# Mutations at the interface of a nanobody with IscA

The target was the Fe-S cluster assembly iron-binding protein IscA from a Chloroflexota bacterium.

Target sequence: MVQITERASTELRRLLTDHFARPQQGVRLRLNDAGDLAMTIDVPHAGDSIIRRDNLPVLIVDGRLAARLAQRVLDYPAESGTGGGFSLRWRTSEQPQQ

Starting nanobody, numbered sequentially along the chain: QVQLVETGGGLVQAGGSLRLSCATSGFDFSDFIMGWYRQAPGKERELVASIIVDGGTKYADSVKGRFTISRDNAKNTISLEMNSLKPDDTAVYYCNIYGVNEDGGGNWGQGTQVTVSS

Predicted structure:
């Protein structure tokens, strides 16, 4: 399962609040046809991996994508002036060996 | 890498109108939630308007009825039509996309200044 930082959790919940998500809805990560990770608002389905905070969904990833992201961390690094963005990095000691 | 470029800002009298545009490149944005934020000096950035994949829209209470967000997938742009502008609308306006970048670069454009004079 992908991990998320507390900064990423906060921004995911802000996204849900800004878009009036219902309590059962969370942010779904999807891989689009161009290979980009996009975010949508959805409910959990069978086979999904779900990160919850306060017993509410925050992040939803289908099982195949969750397996591909198992060694990754979703973060929201703060940057100057313009704000940050969601980033995907390797778990501290789990970078693939080449 | 995602590239977002805002245009359409400027100086306008109170009661006037402006149309902001955000050109996107480096991805197909039709799968993304996108929005406009603004930041005035000394204030935190605030959501102004957003549009979701199926065309649903959200607006800050302070701009409802005056601002309209739209998406043109053929042109890979989103726009913010701003009417009945007030001095309190003075800010740098940024477009934003909700997605993930490998290098942590911003999902934000560089911004366009809107100044509304009384």
């Amino acid at each position: 399962m992908v991990q998320i930082t507390e900064r990423a959790s906060t921004e995911l919940r802000r996204l849900l609040t800004d878009h009036f998500a219902r309590p059962q809805q969370g942010v779904r990560l999807r891989l689009n046809d161009a290979g980009d990770l996009a975010m949508t608002i959805d409910v959990p389905h069978a086979g999904d991996s779900i990160i919850r905070r306060d017993n509410l969904p925050v992040l939803i990833v289908d099982g195949r994508l969750a397996a591909r992201l198992a060694q990754r961390v979703l973060d929201y690094p703060a940057e100057s002036g313009t704000g940050g963005g969601f980033s995907l990095r390797w778990r501290t000691s789990e970078q693939p060996q080449q | 890498q995602v590239q977002l470029v805002e245009t359409g800002g400027g100086l306008v009298q109170a009661g006037g109108s402006l149309r902001l545009s955000c050109a996107t490149s480096g991805f197909d944005f039709s799968d993304f939630i996108m929005g406009w934020y603004r930041q005035a000096p000394g204030k935190e950035r605030e959501l102004v308007a957003s549009i979701i994949v199926d065309g649903g829209t959200k607006y800050a209470d302070s701009v409802k009825g005056r601002f309209t967000i739209s998406r043109d997938n053929a042109k890979n742009t989103i726009s913010l039509e701003m009417n009945s502008l007030k001095p309190d609308d003075t800010a740098v306006y940024y477009c934003n996309i909700y997605g993930v970048n490998e290098d942590g670069g911003g999902n934000w454009g560089q911004g366009t200044q809107v100044t509304v004079s009384s």

All structures and changes in binding described here came from computation, not experiment.

## CDR3, CDR1 and the target's helix

Round 1 introduced G105N into CDR3, where the glycine only grazed target G85. The variant ranked level with the parent, meaning the best design so far, which was kept. The asparagine found no lasting partner on the target.

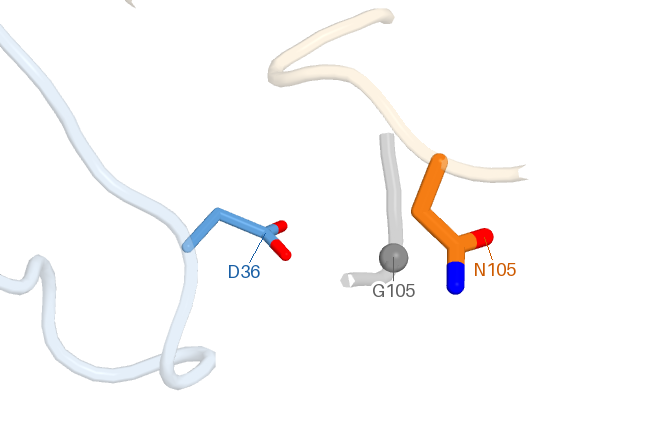
G105N near target D36, with the old binder laid onto the new pose; in close-ups the old side chain is gray, the new one orange and the target blue. In every panel, a dashed line is a polar contact in that particular model; a bond that most other predictions lack is treated as absent in the text.

In round 2, Y98E replaced a CDR3 tyrosine that rested on L15 and H19 of the target's helix. The mutant ranked lower and could not be placed reliably on the target. A carboxylate was probably a poor substitute for a ring covering a partly nonpolar surface.

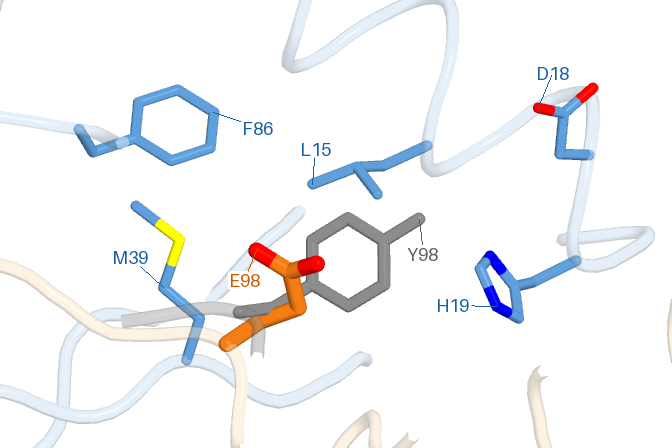
Y98E with target L15, D18, H19, M39 and F86.

Round 3 tested I33Q in CDR1, where isoleucine bridged target H19 and the strand residues T40 and I41. Predicted binding weakened. Binder Q33, K58 and Y98 gained hydrogen bonds to H19, but position 33 lost its packing and binder I52 left the histidine. The polar contacts apparently did not repay the loss of nonpolar ones.

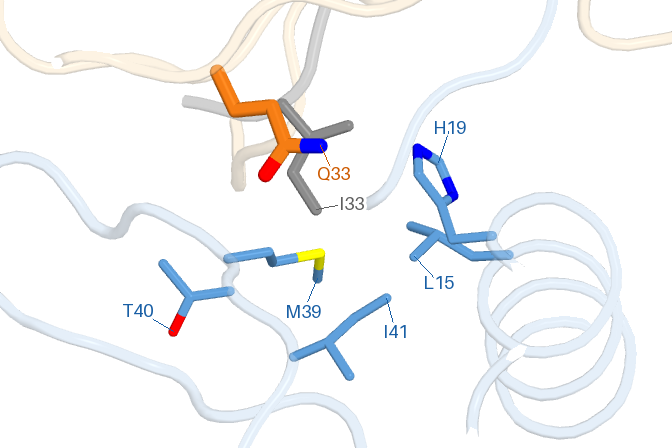
I33Q with target L15, H19, M39, T40 and I41.

## The tip of CDR3

G104D, in round 4, changed a binder glycine that brushed target P77, G85 and S87. This was a poorer predicted binder, with no dependable pose. The added charge may have been unwelcome, although no contact demonstrated this.

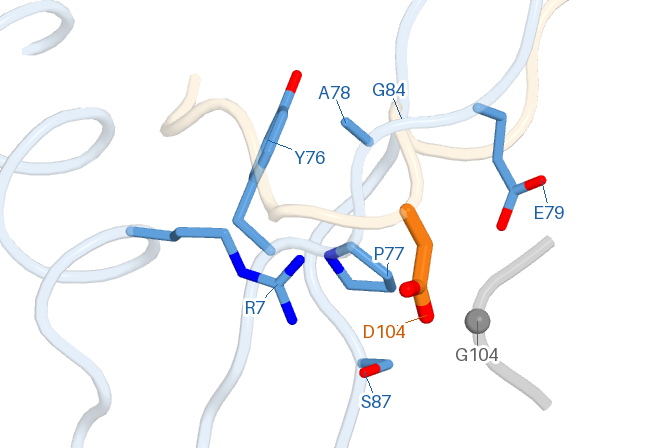
G104D laid onto the parent's pose, with target R7, Y76, P77, A78, E79, G84 and S87.

Round 5 made E102Y, at a binder glutamate in slight contact with target R72 and L88. It ranked below the parent, and its placement was uncertain. Perhaps a rigid ring fitted this edge less well than a flexible, charged side chain.

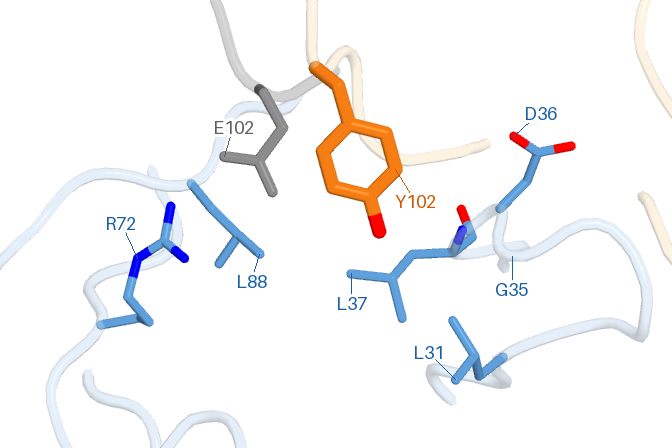
E102Y with target L31, G35, D36, L37, R72 and L88.

Round 6 applied G104N to the binder glycine bordering target P77, G85 and S87. The ranking hardly moved, and the parent was retained. N104 made no persistent contact, though binder Y98 gained packing on target F86. Since asparagine and aspartate are similar in size, charge was the likelier problem with G104D.

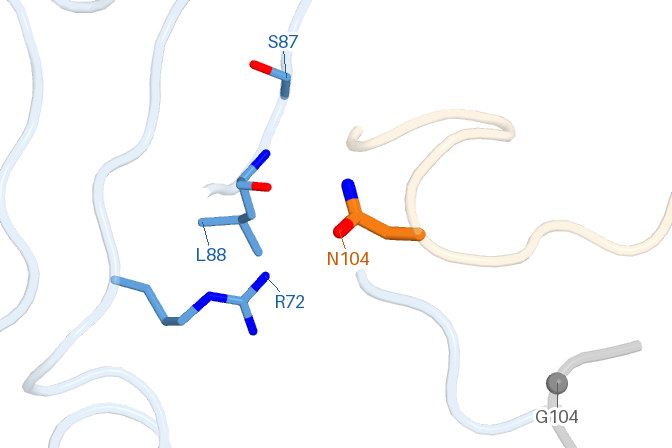
G104N with target R72, S87 and L88, the old binder laid onto the new pose.

## Along the target's strands

In round 7, I33L altered the branching of the binder side chain lying on target H19, T40 and I41. Predicted binding was essentially unchanged, and isoleucine stayed. Leucine kept T40 and I41, exchanged H19 for L15 and formed a backbone hydrogen bond with target M39, seemingly an even trade.

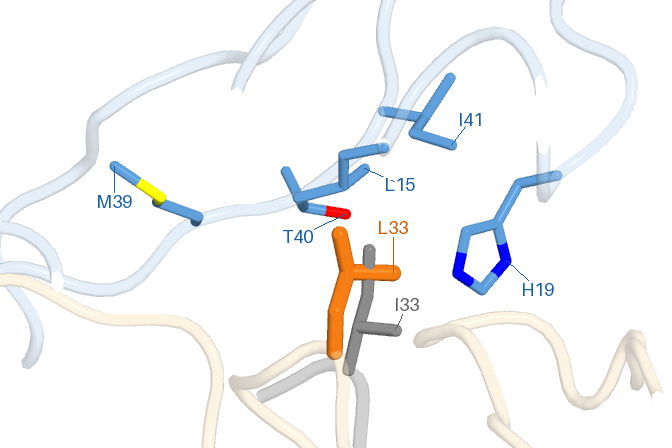
I33L with target L15, H19, M39, T40 and I41.

Round 8 brought V100S to CDR3. The valine nestled among target L37, L74, F86, S87 and L88, and its backbone hydrogen-bonded with that of L37. The mutant was predicted to bind far more weakly, and no trustworthy pose emerged. A small polar serine presumably could not fill this hydrophobic pocket.

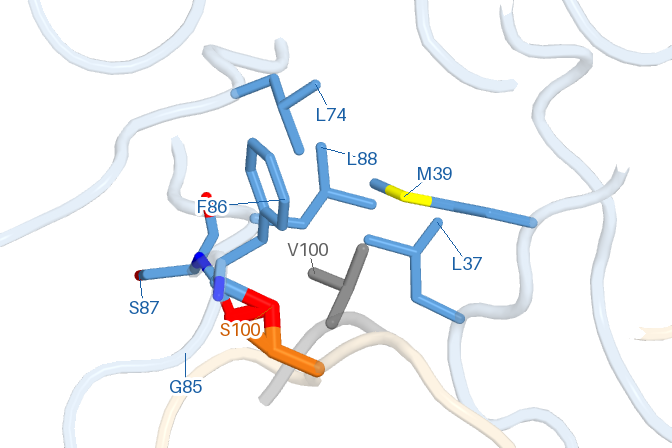
V100S with target L37, M39, L74, G85, F86, S87 and L88.

D31L, in round 9, replaced a CDR1 aspartate that leaned on target N32. It ranked lower, leaving the binding mode unresolved. Leucine offers no side-chain hydrogen bonds, which may have suited the neighbouring amide poorly.

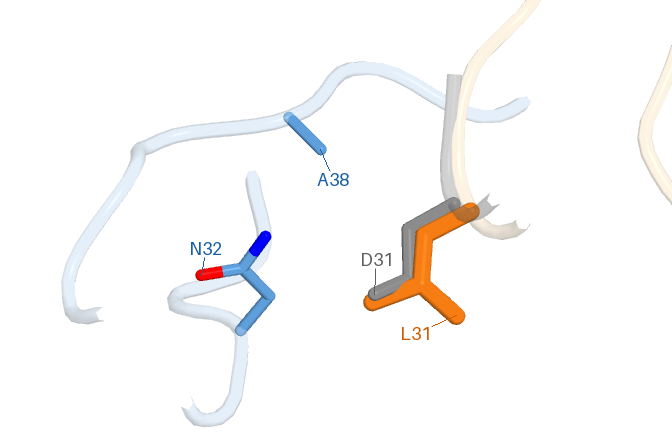
D31L laid onto the parent's pose, with target N32 and A38.

## The flanks of CDR3

Round 10 examined G106S, where the binder glycine skimmed target G84 and G85. The variant was predicted to bind more tightly and became the parent. Serine hydrogen-bonded to the backbone of target T82 and G84. Further hydrogen bonds joined binder D31 to target N32, binder Y37 to target D18, and binder N101 to the backbone of target F86, while binder I33 and I52 loosened from target I41 and H19, respectively. A glycine-rich loop offers mostly backbone groups, so a small hydroxyl was plausibly a good match.

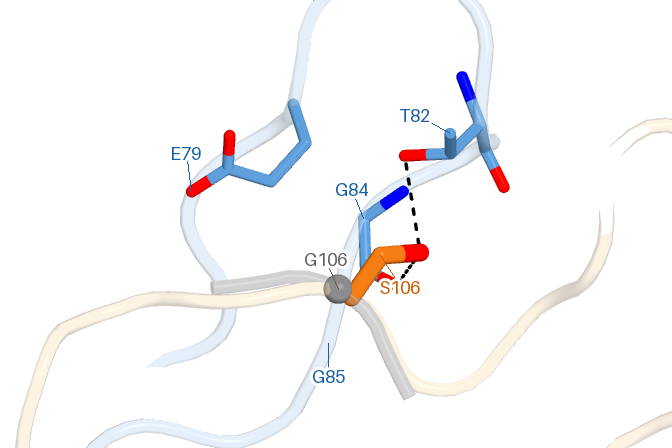
G106S with target E79, T82, G84 and G85.

In round 11, G99I added a side chain where the binder had made only glancing contact with target L37, A38 and F86. It ranked higher and was carried forward alongside G106S. Both I99 and binder F32 now lay against target D36. Binder Y98 picked up target F86, while V100 exchanged F86 for M39. The branched residue may have filled spare space and stiffened the loop beside V100.

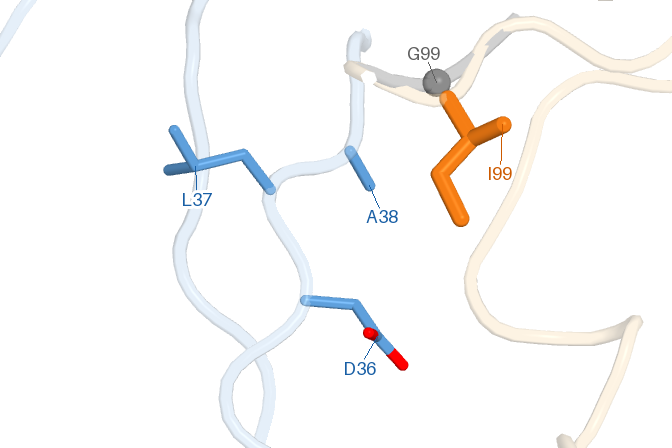
G99I with target D36, L37 and A38.

## CDR1, CDR2 and CDR3 around the helix and loops

Round 12 placed I33L in this parent, whose isoleucine sat beside target H19, T40 and I41. The result was a much poorer predicted binder. Leucine touched target L15, H19 and I41 and again paired with the M39 backbone. Despite some gains, including a hydrogen bond from binder Y98 to H19, binder D31 lost its hydrogen bond to target N32, and binder F32 and Y37 lost packing on target D36 and D18. A substitution tolerated in round 7 evidently depended on its background, perhaps because the interface now had less room to adjust.

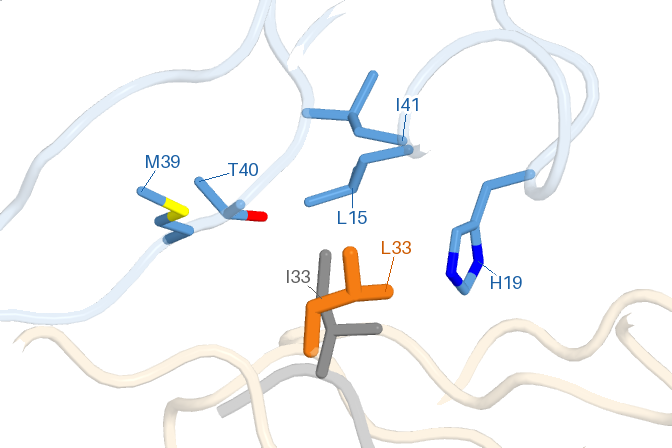
I33L in the parent carrying G106S+G99I, with target L15, H19, M39, T40 and I41.

S50G, in round 13, removed a CDR2 hydroxyl that hydrogen-bonded to target H19. The two designs ranked about equally, so serine remained. Glycine scarcely reached H19, and binder Y98 and F32 lost packing on target H19 and D36, while binder I33 gained target M39. The hydrogen bond therefore seemed dispensable.

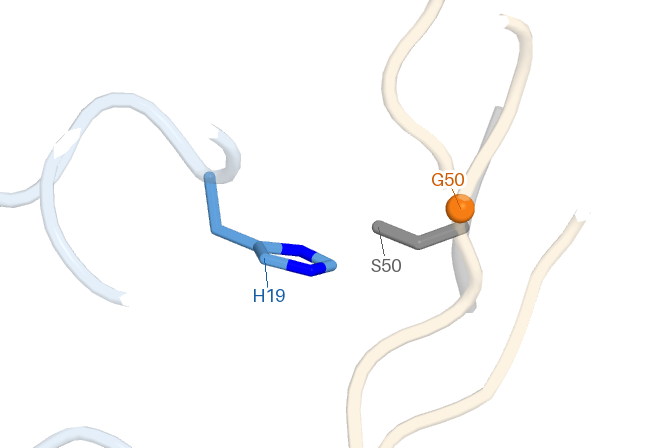
S50G with target H19.

Round 14 introduced G105E at the binder glycine lying loosely against target G84 and G85. It ranked far below the parent. The glutamate had no stable partner. Binder N101 lost a hydrogen bond to the target F86 backbone, and F32 and Y98 lost packing, although I33 and V100 gained some. Asparagine had been tolerated here, so charge or length may have been responsible, but the different parents left this uncertain.

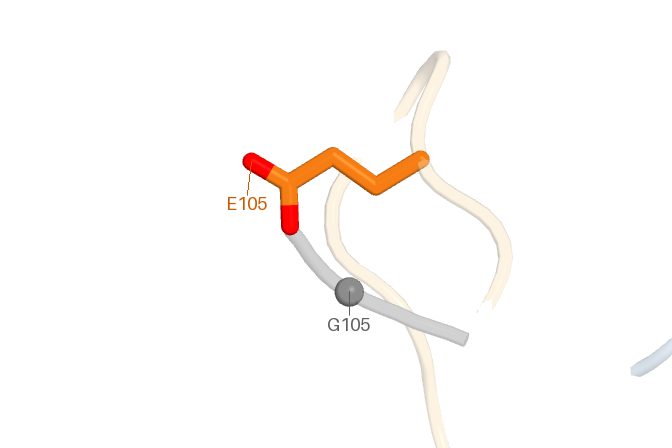
G105E, with the old binder laid onto the new pose and no target residue close enough to be drawn.

In round 15, K58V replaced a CDR2 lysine that made only faint contact with target H19 and F20. A better predicted binder resulted, and it became the parent. Valine packed against both rings, although binder Y37 and Y98 gave up packing on target D18 and H19. A compact nonpolar group probably suited this aromatic patch better than a long, charged one.

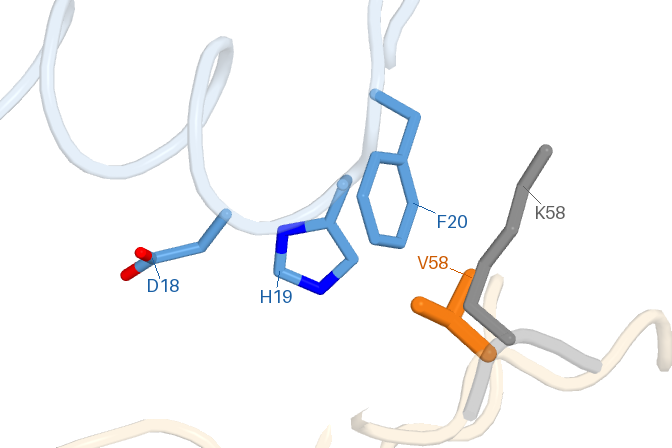
K58V with target D18, H19 and F20.

## The charged rim

Round 16 reversed a charge with E102R, at a binder glutamate that by then formed a salt bridge with target R72. Predicted binding stayed much the same, and the mutation was not kept. Arginine instead made a salt bridge with target D36 and a hydrogen bond to the G35 backbone, while binder V100 regained target F86. With both charges nearby, either flexible ionic side chain could apparently find a partner, an option tyrosine had lacked.

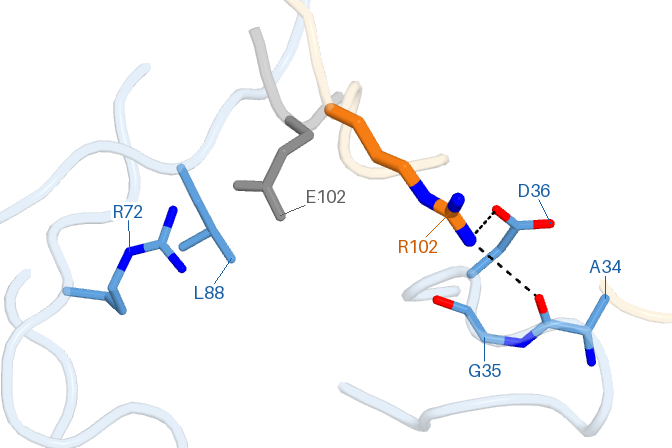
E102R with target A34, G35, D36, R72 and L88.

D31S, in round 17, shortened the binder aspartate, which had a salt bridge with target R30 and both packed against and hydrogen-bonded to N32. The variant ranked alongside the parent, which was retained. Serine lost the salt bridge but preserved both interactions with N32. Together with D31L, this suggested that polarity mattered more than charge.

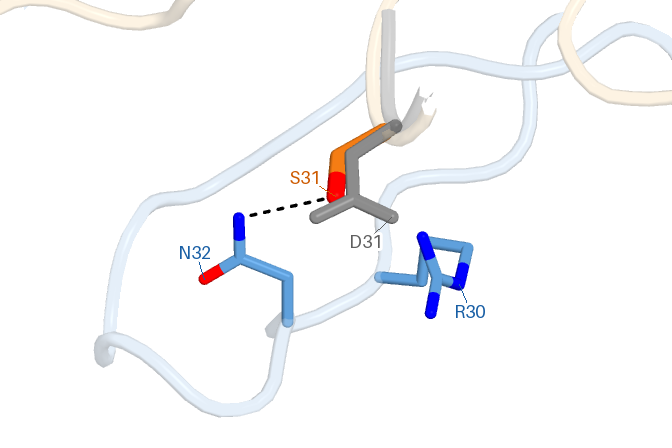
D31S with target R30 and N32.

## What the target asks of a binder

The best design carried K58V+G99I+G106S. It ranked far above the starting nanobody, and its interface was predicted with confidence.

Final sequence: QVQLVETGGGLVQAGGSLRLSCATSGFDFSDFIMGWYRQAPGKERELVASIIVDGGTVYADSVKGRFTISRDNAKNTISLEMNSLKPDDTAVYYCNIYIVNEDGGSNWGQGTQVTVSS

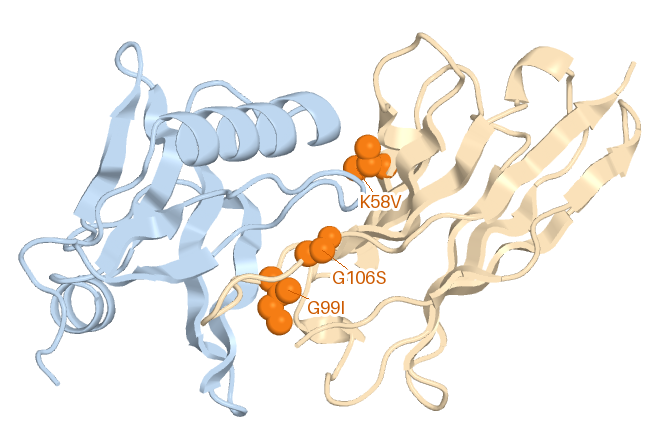
The final complex, with the target pale blue, the binder pale orange and the side chains that differ from the start as orange spheres.

The predictions favored a hydrophobic centre built on CDR3. Binder V100 occupied the pocket of target L37, L74 and L88, while the backbones of V100 and N101 paired with target L37, F86 and L88. Beside them, aromatic Y98 covered target L15, M39 and F86, and branched I99 rested on target D36. Around target H19, nonpolar packing was preferred: isoleucine at binder position 33, reaching T40, and valine at 58, reaching F20.

At the edges, the predictions favored polar residues with a partner in reach. These were serine at binder position 106 for the backbone of the target's glycine-rich loop, aspartate or serine at 31 for target N32, and glutamate or arginine at 102 for target R72 or D36.

They disfavored polar replacements at binder positions 33, 98 and 100, leucine at 31, tyrosine at 102, and acidic residues at 104 and 105, where glycine sufficed. Even the conservative I33L was best avoided once G106S+G99I was in place.